# Tuning a minibinder against a DUF992 protein

The target is a DUF992 domain-containing protein from unclassified Acidobacteriota.

Target sequence: MTRFASLLVLGLSLLPRAAAAQEPSPLRRPETMNLSGPRIGITFLSDGVVRTLRGEHDVEVDSFVSQFGWQKEKRFLSSENGATAITEWILLVGGIDQGAFLPSVSWLVRFRTAKGIEFAVGPNLTPAGSAMAVAAGMTLRVGNLNVPVNLAVVPSKSGVRVSLLAGFNARR

Starting binder: DINEANFEFYSFALKILREPMLGIIKEQAKRVDPDDEEGIKEVEEEYKKVESIYLFFLSFAKYFYLDN

The two are predicted to dock like this:
Amino acid sequence: MTRFASLLVLGLSLLPRAAAAQEPSPLRRPETMNLSGPRIGITFLSDGVVRTLRGEHDVEVDSFVSQFGWQKEKRFLSSENGATAITEWILLVGGIDQGAFLPSVSWLVRFRTAKGIEFAVGPNLTPAGSAMAVAAGMTLRVGNLNVPVNLAVVPSKSGVRVSLLAGFNARR
Amino acid sequence: DINEANFEFYSFALKILREPMLGIIKEQAKRVDPDDEEGIKEVEEEYKKVESIYLFFLSFAKYFYLDN
């Protein structure tokens, strides 16, 4: 379990560093959002995914699974009007409230509009398999906090997963 | 085939993601003085970066759904 997760994290961490090393600085704009921080959410697992977890990993979970974790992001492009392009890494653990341990690691590329609407695509890796994820969402402003909210879909060989994730970031 | 449908979906999603990024770079290129060689190089490097990211992420989709 930990060996598999360690190799996954190491492999994915090297790829974002290579992308970050290619980032040129002269086209940056001031005052861009960084929404790195905690994430919480809920994920729907289609029947195929639930069967795969049970059959191949001896994991019994409901179709709805809570998740929590952390998102780290880095901007590599920005426009004059405030839109940005970002690379991000999301580490989540799901199913703890059901006695399960379901790690999820994603590496996404994201476009975020000046108004906070965002869209992302990239690989995701879980015990249920590897797949590409697509996410869309927006950032809500609640008092002193930015609250990014995203809906993610992962159509995979075992079936589809759909996640709703929310984050919390202090304004800067 | 479900694998091919998934690949086509992600290929399309990556293209949709790439277009506004290229639009930002194109708008920045309009602001660069044609005689500013360093400015032109910077725009070209941004273009290469976006294309490299697009192709790299597309290769994940190919590997996950087409090659394995």

Every structure and every effect on binding described here comes from computation, with no experiment behind it.

## 1. Q28->E

For the Q28->E variant, the predicted strength of binding holds steady. Q28, on the binder's first helix, hydrogen bonds to the backbone of target S78. Glutamate has a similar shape but lacks the amide donor, and it only grazes S78. The bond seems dispensable, and the starting design remains the current lead.

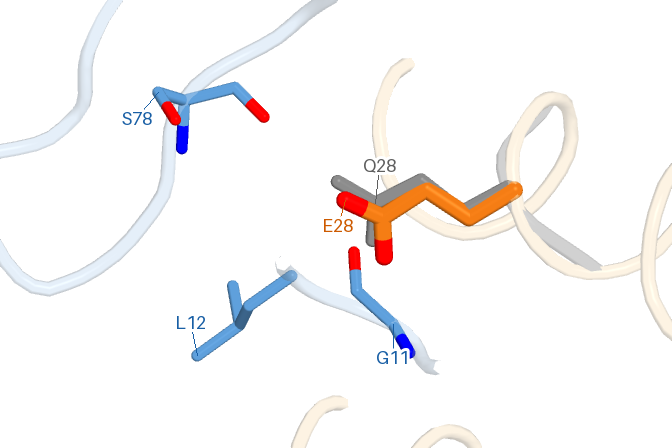
Q28->E, with the old side chain in gray overlaid on the new pose, the new one in orange, and target G11, L12 and S78 in blue. These views use one predicted model apiece and draw its polar contacts as dashes; the discussion ignores those that don't recur across predictions.

## 2. F60->Y

Following F60->Y, the binder is expected to hold the target about as tightly as the current lead does. F60, on the second helix, rests against target W107 and P123. Tyrosine keeps P123 and trades W107 for M132. Either aromatic ring appears to serve, and the added hydroxyl brings no clear benefit, so F60 stays.

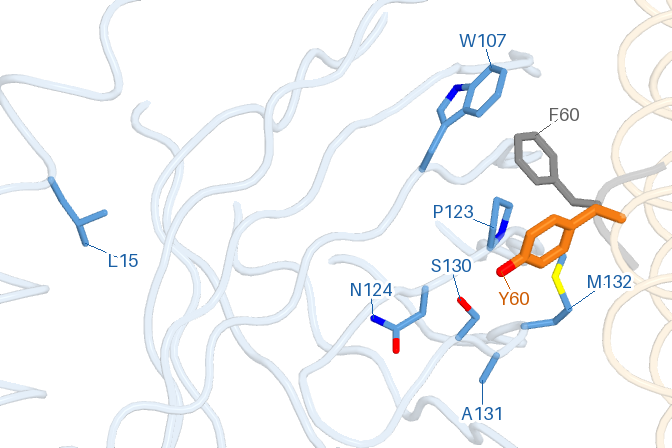
F60->Y among target residues including W107, P123 and M132.

## 3. N3->H

Near the binder's N-terminus, N3->H leaves predicted binding as it is. Asparagine only brushes target K157, while the larger histidine ring settles against it. This loop contact may be too peripheral to matter, and the mutation is not kept.

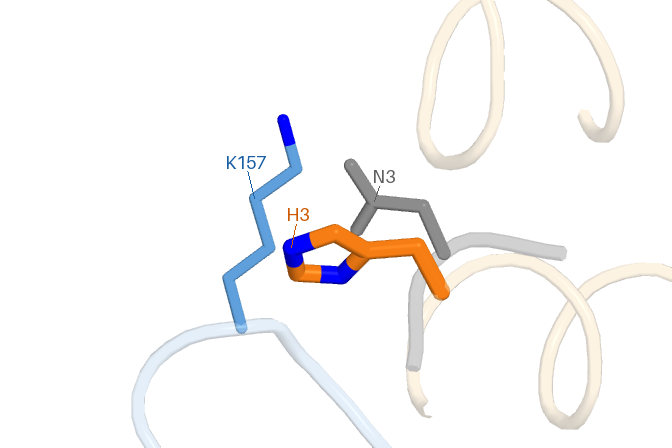
N3->H beside target K157.

## 4. E46->N

For the E46->N variant, computed binding grows stronger. E46, on the second helix, makes only glancing contact with target F76 and L77, whereas asparagine sits against L77. A shorter, neutral side chain plausibly suits this hydrophobic patch better than a carboxylate, which is costly to strip of water. Elsewhere, binder F57 picks up target V121, and binder M21 moves from target F111 to V109. This design becomes the current lead.

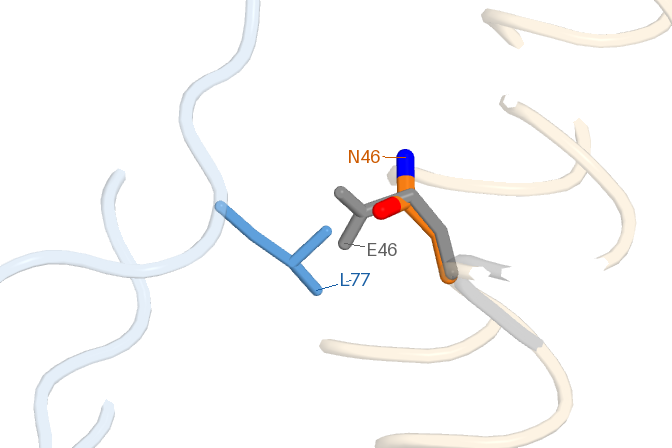
E46->N next to target L77, with the old binder overlaid on the new pose.

## 5. F57->W

Following F57->W, the binder is predicted to grip the target more tightly. F57, midway along the second helix, lies across target W107, L108, V109, V121, G122 and P123. Tryptophan keeps the first three, reaches T87 and hydrogen bonds to the W107 backbone. Its indole NH is a donor that phenylalanine lacks, which may account for the gain. W57 joins N46 in the current lead.

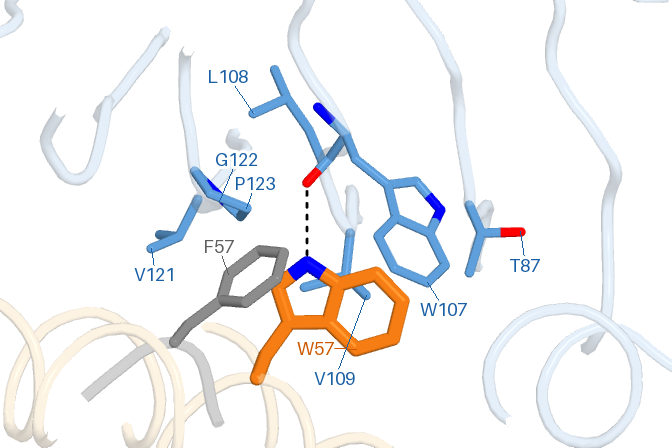
F57->W with target T87, W107 to V109 and V121 to P123.

## 6. N46->E

A reversion in the binder, N46->E, weakens modelled binding. The snug contact with target L77 fades to a graze, and binder I24 also loses L77. This echoes design 4, now with tryptophan at binder position 57, and supports the idea that a negative charge fits poorly beside this leucine. N46 stays.

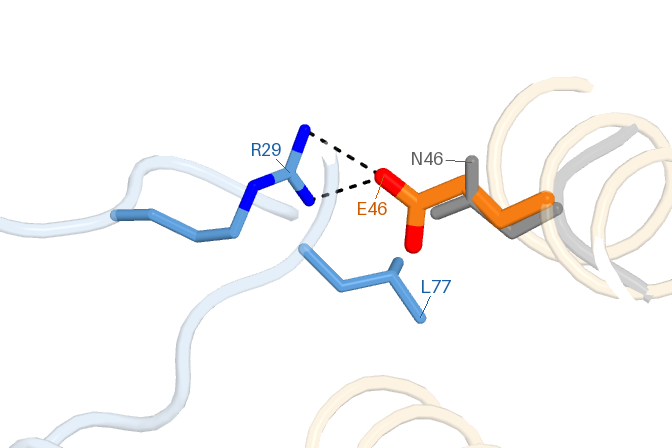
N46->E near target R29 and L77, with the old binder overlaid on the new pose.

## 7. F60->V + F64->A

For the F60->V + F64->A variant, predicted binding strength shrinks. Both mutations remove rings from the second helix. V60 still meets target P123 and M132 but misses W107, and A64 keeps only faint contact where F64 covered target P123, S130, A131 and M132. Binder W57 also loses its hydrogen bond to the target W107 backbone. Reduced hydrophobic coverage is a likely cause, though this design cannot divide the cost between the mutations. Neither is kept.

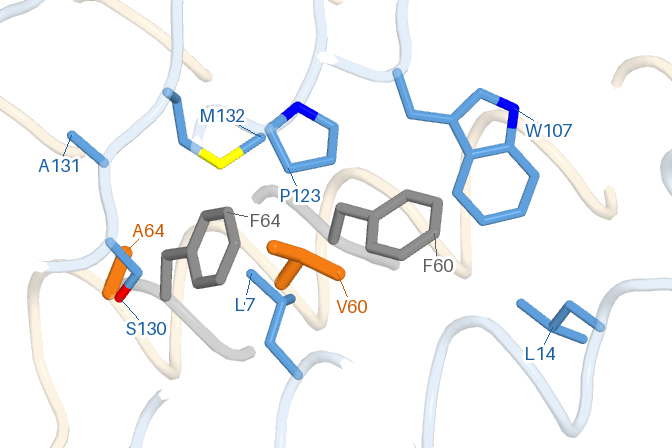
F60->V + F64->A facing target residues including W107, P123 and S130 to M132.

## 8. F60->L

Following F60->L, the binder is expected to hold the target less tightly. In the current lead, F60 spans target W107, P123 and M132, while leucine reaches only P123. The hydrogen bond from binder W57 disappears again. Since tyrosine is tolerated here and leucine is not, the position seems to need the breadth of an aromatic ring. F60 remains.

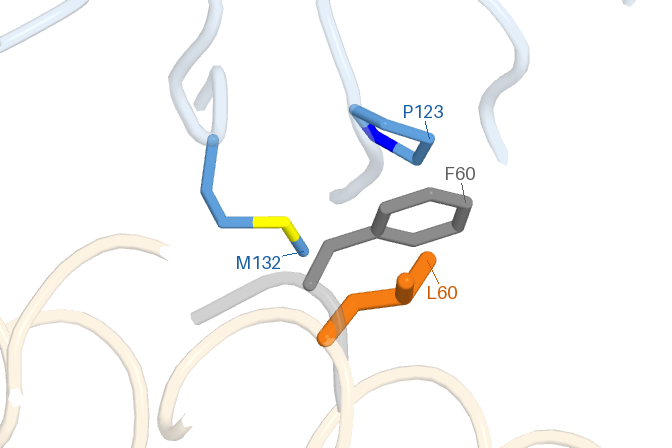
F60->L by target P123 and M132, with the old binder overlaid on the new pose.

## 9. I25->M

On the binder's first helix, I25->M weakens predicted binding. Both side chains lean on target L77, so the direct contacts do not explain the drop. Flexible methionine may cost more to hold in place than branched isoleucine, and the loss of binder W57's hydrogen bond could also contribute. The current lead keeps I25.

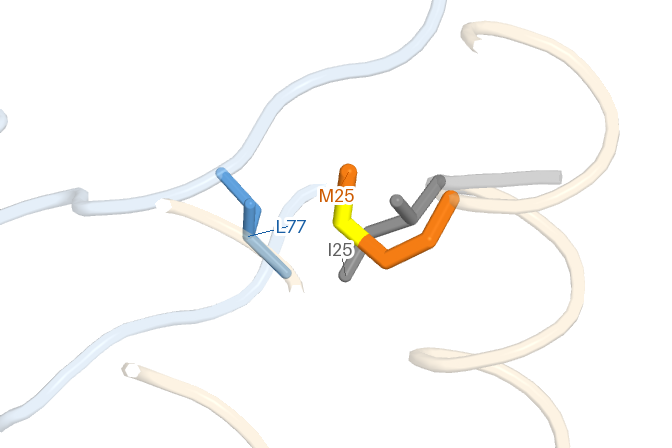
I25->M against target L77, with the old binder overlaid on the new pose.

## 10. Q28->K

For the Q28->K variant, the computed strength of binding persists. Lysine can also donate a hydrogen bond, and it preserves the one to the target S78 backbone, although binder N46 slips off target L77. With neither charge making a clear difference at position 28, this looks like a permissive site. Q28 is retained.

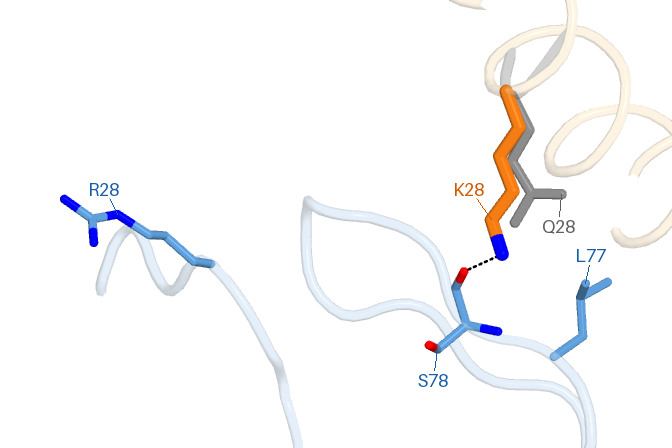
Q28->K near target R28, L77 and S78.

## 11. L17->M

Following L17->M, the binder is predicted to bind less tightly. L17, on the first helix, nestles among target V109, R110, F111, F119 and V121. Methionine keeps all of these and adds A120, so a longer contact list is no guarantee of a better design. Leucine's compact, branched shape may simply fit this mostly hydrophobic surface better. L17 stays.

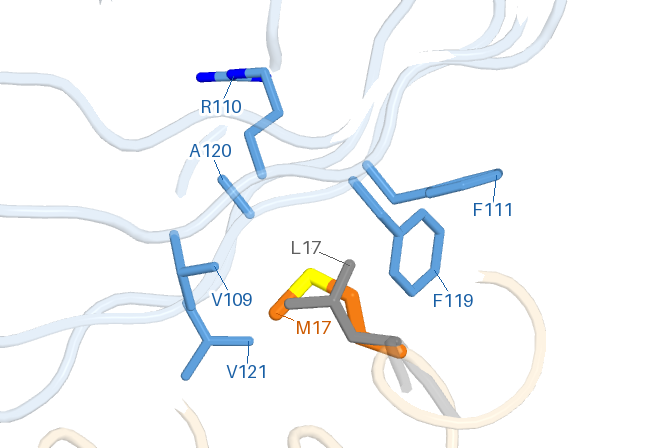
L17->M amid target V109 to F111 and F119 to V121.

## 12. F56->Y

Adding a hydroxyl on the binder's second helix, F56->Y leaves modelled binding about the same. F56 lies against target W107, whereas tyrosine finds no lasting partner. Among other shifts, binder W57 gains contact with target V121 and a hydrogen bond to its backbone. Either that compensates or the original contact contributes little. The mutation is not carried forward.

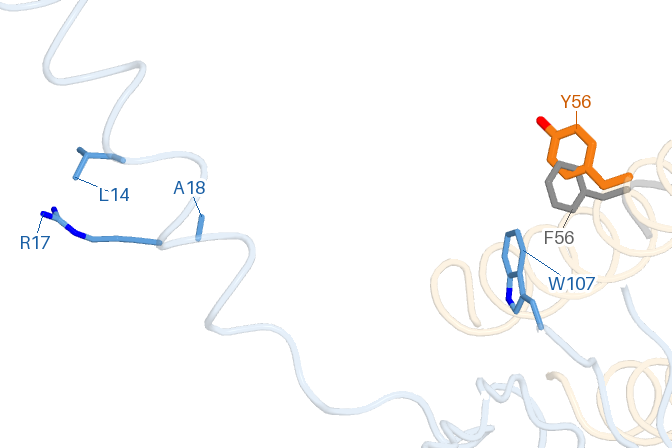
F56->Y with target L14, R17, A18 and W107.

## 13. L14->F

For the L14->F variant, predicted binding strength falls sharply. Binder L14, on the first helix, sits against target V121, which the bigger phenylalanine hardly reaches. Contacts farther away go too: binder M21, I24 and K49 lose target F111, L77 and F76, respectively. The ring probably cannot fit where leucine does and disturbs how the helices sit. L14 is retained.

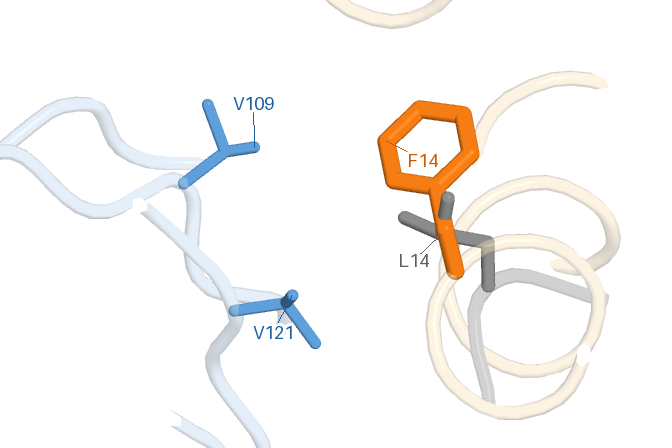
L14->F beside target V109 and V121.

## 14. P20->L

Following P20->L, the binder is expected to bind the target more tightly. P20, within the first helix, touches target F111, and leucine reaches both F111 and F119. Proline also lacks the backbone NH that a regular helix uses, so the gain may reflect better helix geometry as well as fuller coverage of these rings.

The pose shifts, too. Binder N6 and F9 gain target P155, while binder L17 and M21 give up target F111, so the effect need not be purely local. The current lead now carries L20, N46 and W57.

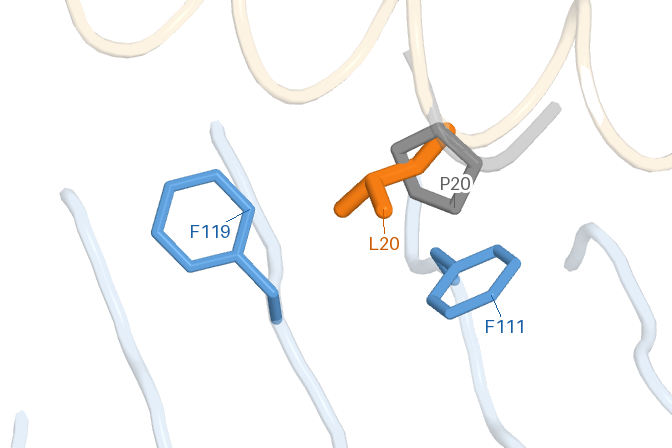
P20->L against target F111 and F119, with the old binder overlaid on the new pose.

## 15. Y10->N + L17->Y

A paired change on the binder's first helix, Y10->N + L17->Y, greatly weakens predicted binding. Y10 covers target M132, A133, V134 and P155 and hydrogen bonds to the backbones of the first two. Asparagine keeps only a contact with M132. Y17 holds on to target V109 and V121 but loses F119, and binder I24 and I25 both let go of target L77.

A bulky, hydroxyl-bearing ring at 17 or a polar amide at 10 could each be a poor match for these hydrophobic surroundings, and their effects cannot be separated here. Both are discarded.

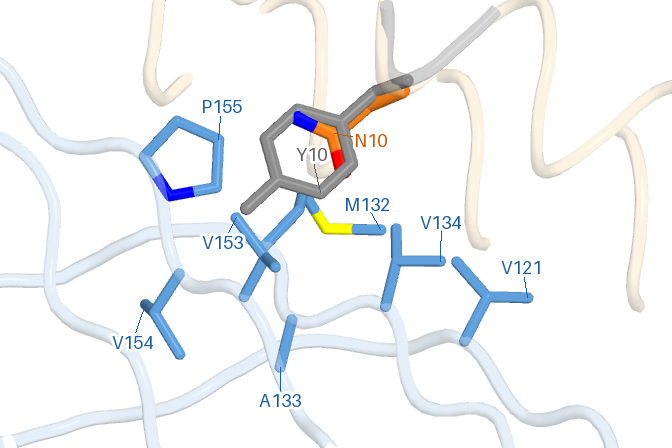
Y10->N with target residues including M132, A133, V134 and P155.

## 16. N6->M

For the N6->M variant, computed binding strength declines. N6, early in the first helix, rests on target P155, and methionine extends that contact to S156. The contacts offer no clear reason for the drop, though a polar residue may be more at home at this end of the interface. N6 stays.

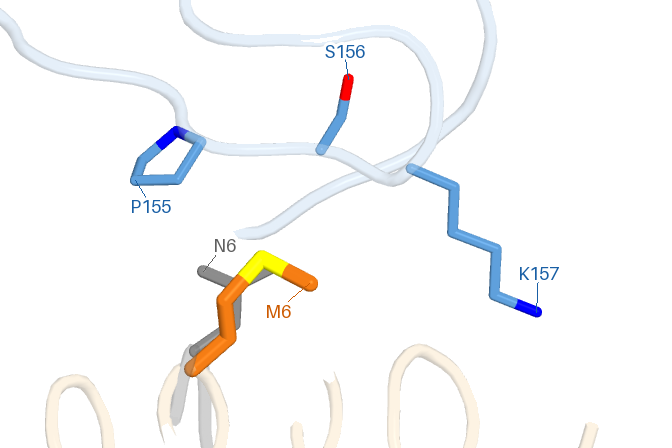
N6->M alongside target P155, S156 and K157.

## 17. Y10->A + W57->F

Following Y10->A + W57->F, the binder is predicted to hold the target more tightly. Alanine gives up Y10's hydrogen bonds and touches only target M132. In the current lead, W57 covers target W107 to V109 and V121 to P123, with its hydrogen bond now directed to the V121 backbone. Phenylalanine covers the same residues without that bond. Binder Y65 also settles onto target P155, while binder F60 loses target M132.

These contacts do not readily explain the gain. Alanine favors helices, and smaller side chains might seat better in the shifted pose, but neither mutation can take the credit alone. Both are kept.

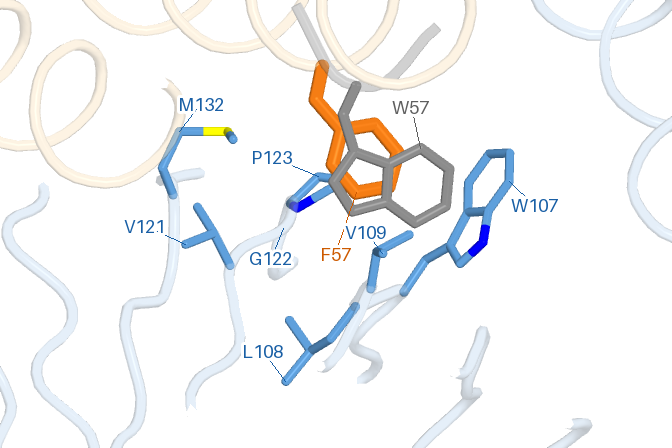
W57->F with target W107 to V109, V121 to P123 and M132.

## The best design

Design 17 is the best of the series, with predicted binding far stronger than that of the starting binder. It carries Y10->A + P20->L + E46->N, and position 57 is back to its original phenylalanine.

Final binder: DINEANFEFASFALKILRELMLGIIKEQAKRVDPDDEEGIKEVEENYKKVESIYLFFLSFAKYFYLDN

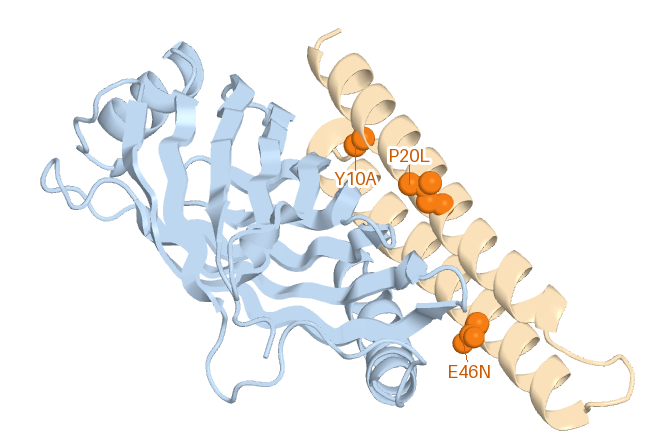
The whole final complex, with the target in pale blue, the binder in pale orange and the side chains that differ from the start as orange spheres.

## What this target wants from a binder

The predictions favor two helices that lay well-fitted hydrophobic side chains across the target's strands. On the first helix, they favor leucines: L14 against target V121, L17 against V109, F119 and V121, and L20 against F111 and F119. Binder I25 and a neutral N46 suit the patch around target L77.

On the second helix, they favor aromatic rings at 57 and 60, over target W107, P123 and their neighbors. Phenylalanine or tyrosine serves at 60, while the choice between phenylalanine and tryptophan at 57 may depend on the rest of the design. F64 and A10 belong to the best combination, though neither position is varied alone. Binder F9, M21, I24, I53 and Y65 add further packing, and R31 forms a salt bridge with target E80, but alternatives there are untested.

The predictions argue against phenylalanine at binder position 14, proline at 20, glutamate at 46, leucine at 60, methionine at 6, 17 or 25, and the pairings of N10 with Y17 and of V60 with A64. Positions 3, 28 and 56 tolerate the substitutions tried. Overall, they favor side chains whose shape fits the hydrophobic surface over those that merely add contacts or hydrogen bonds.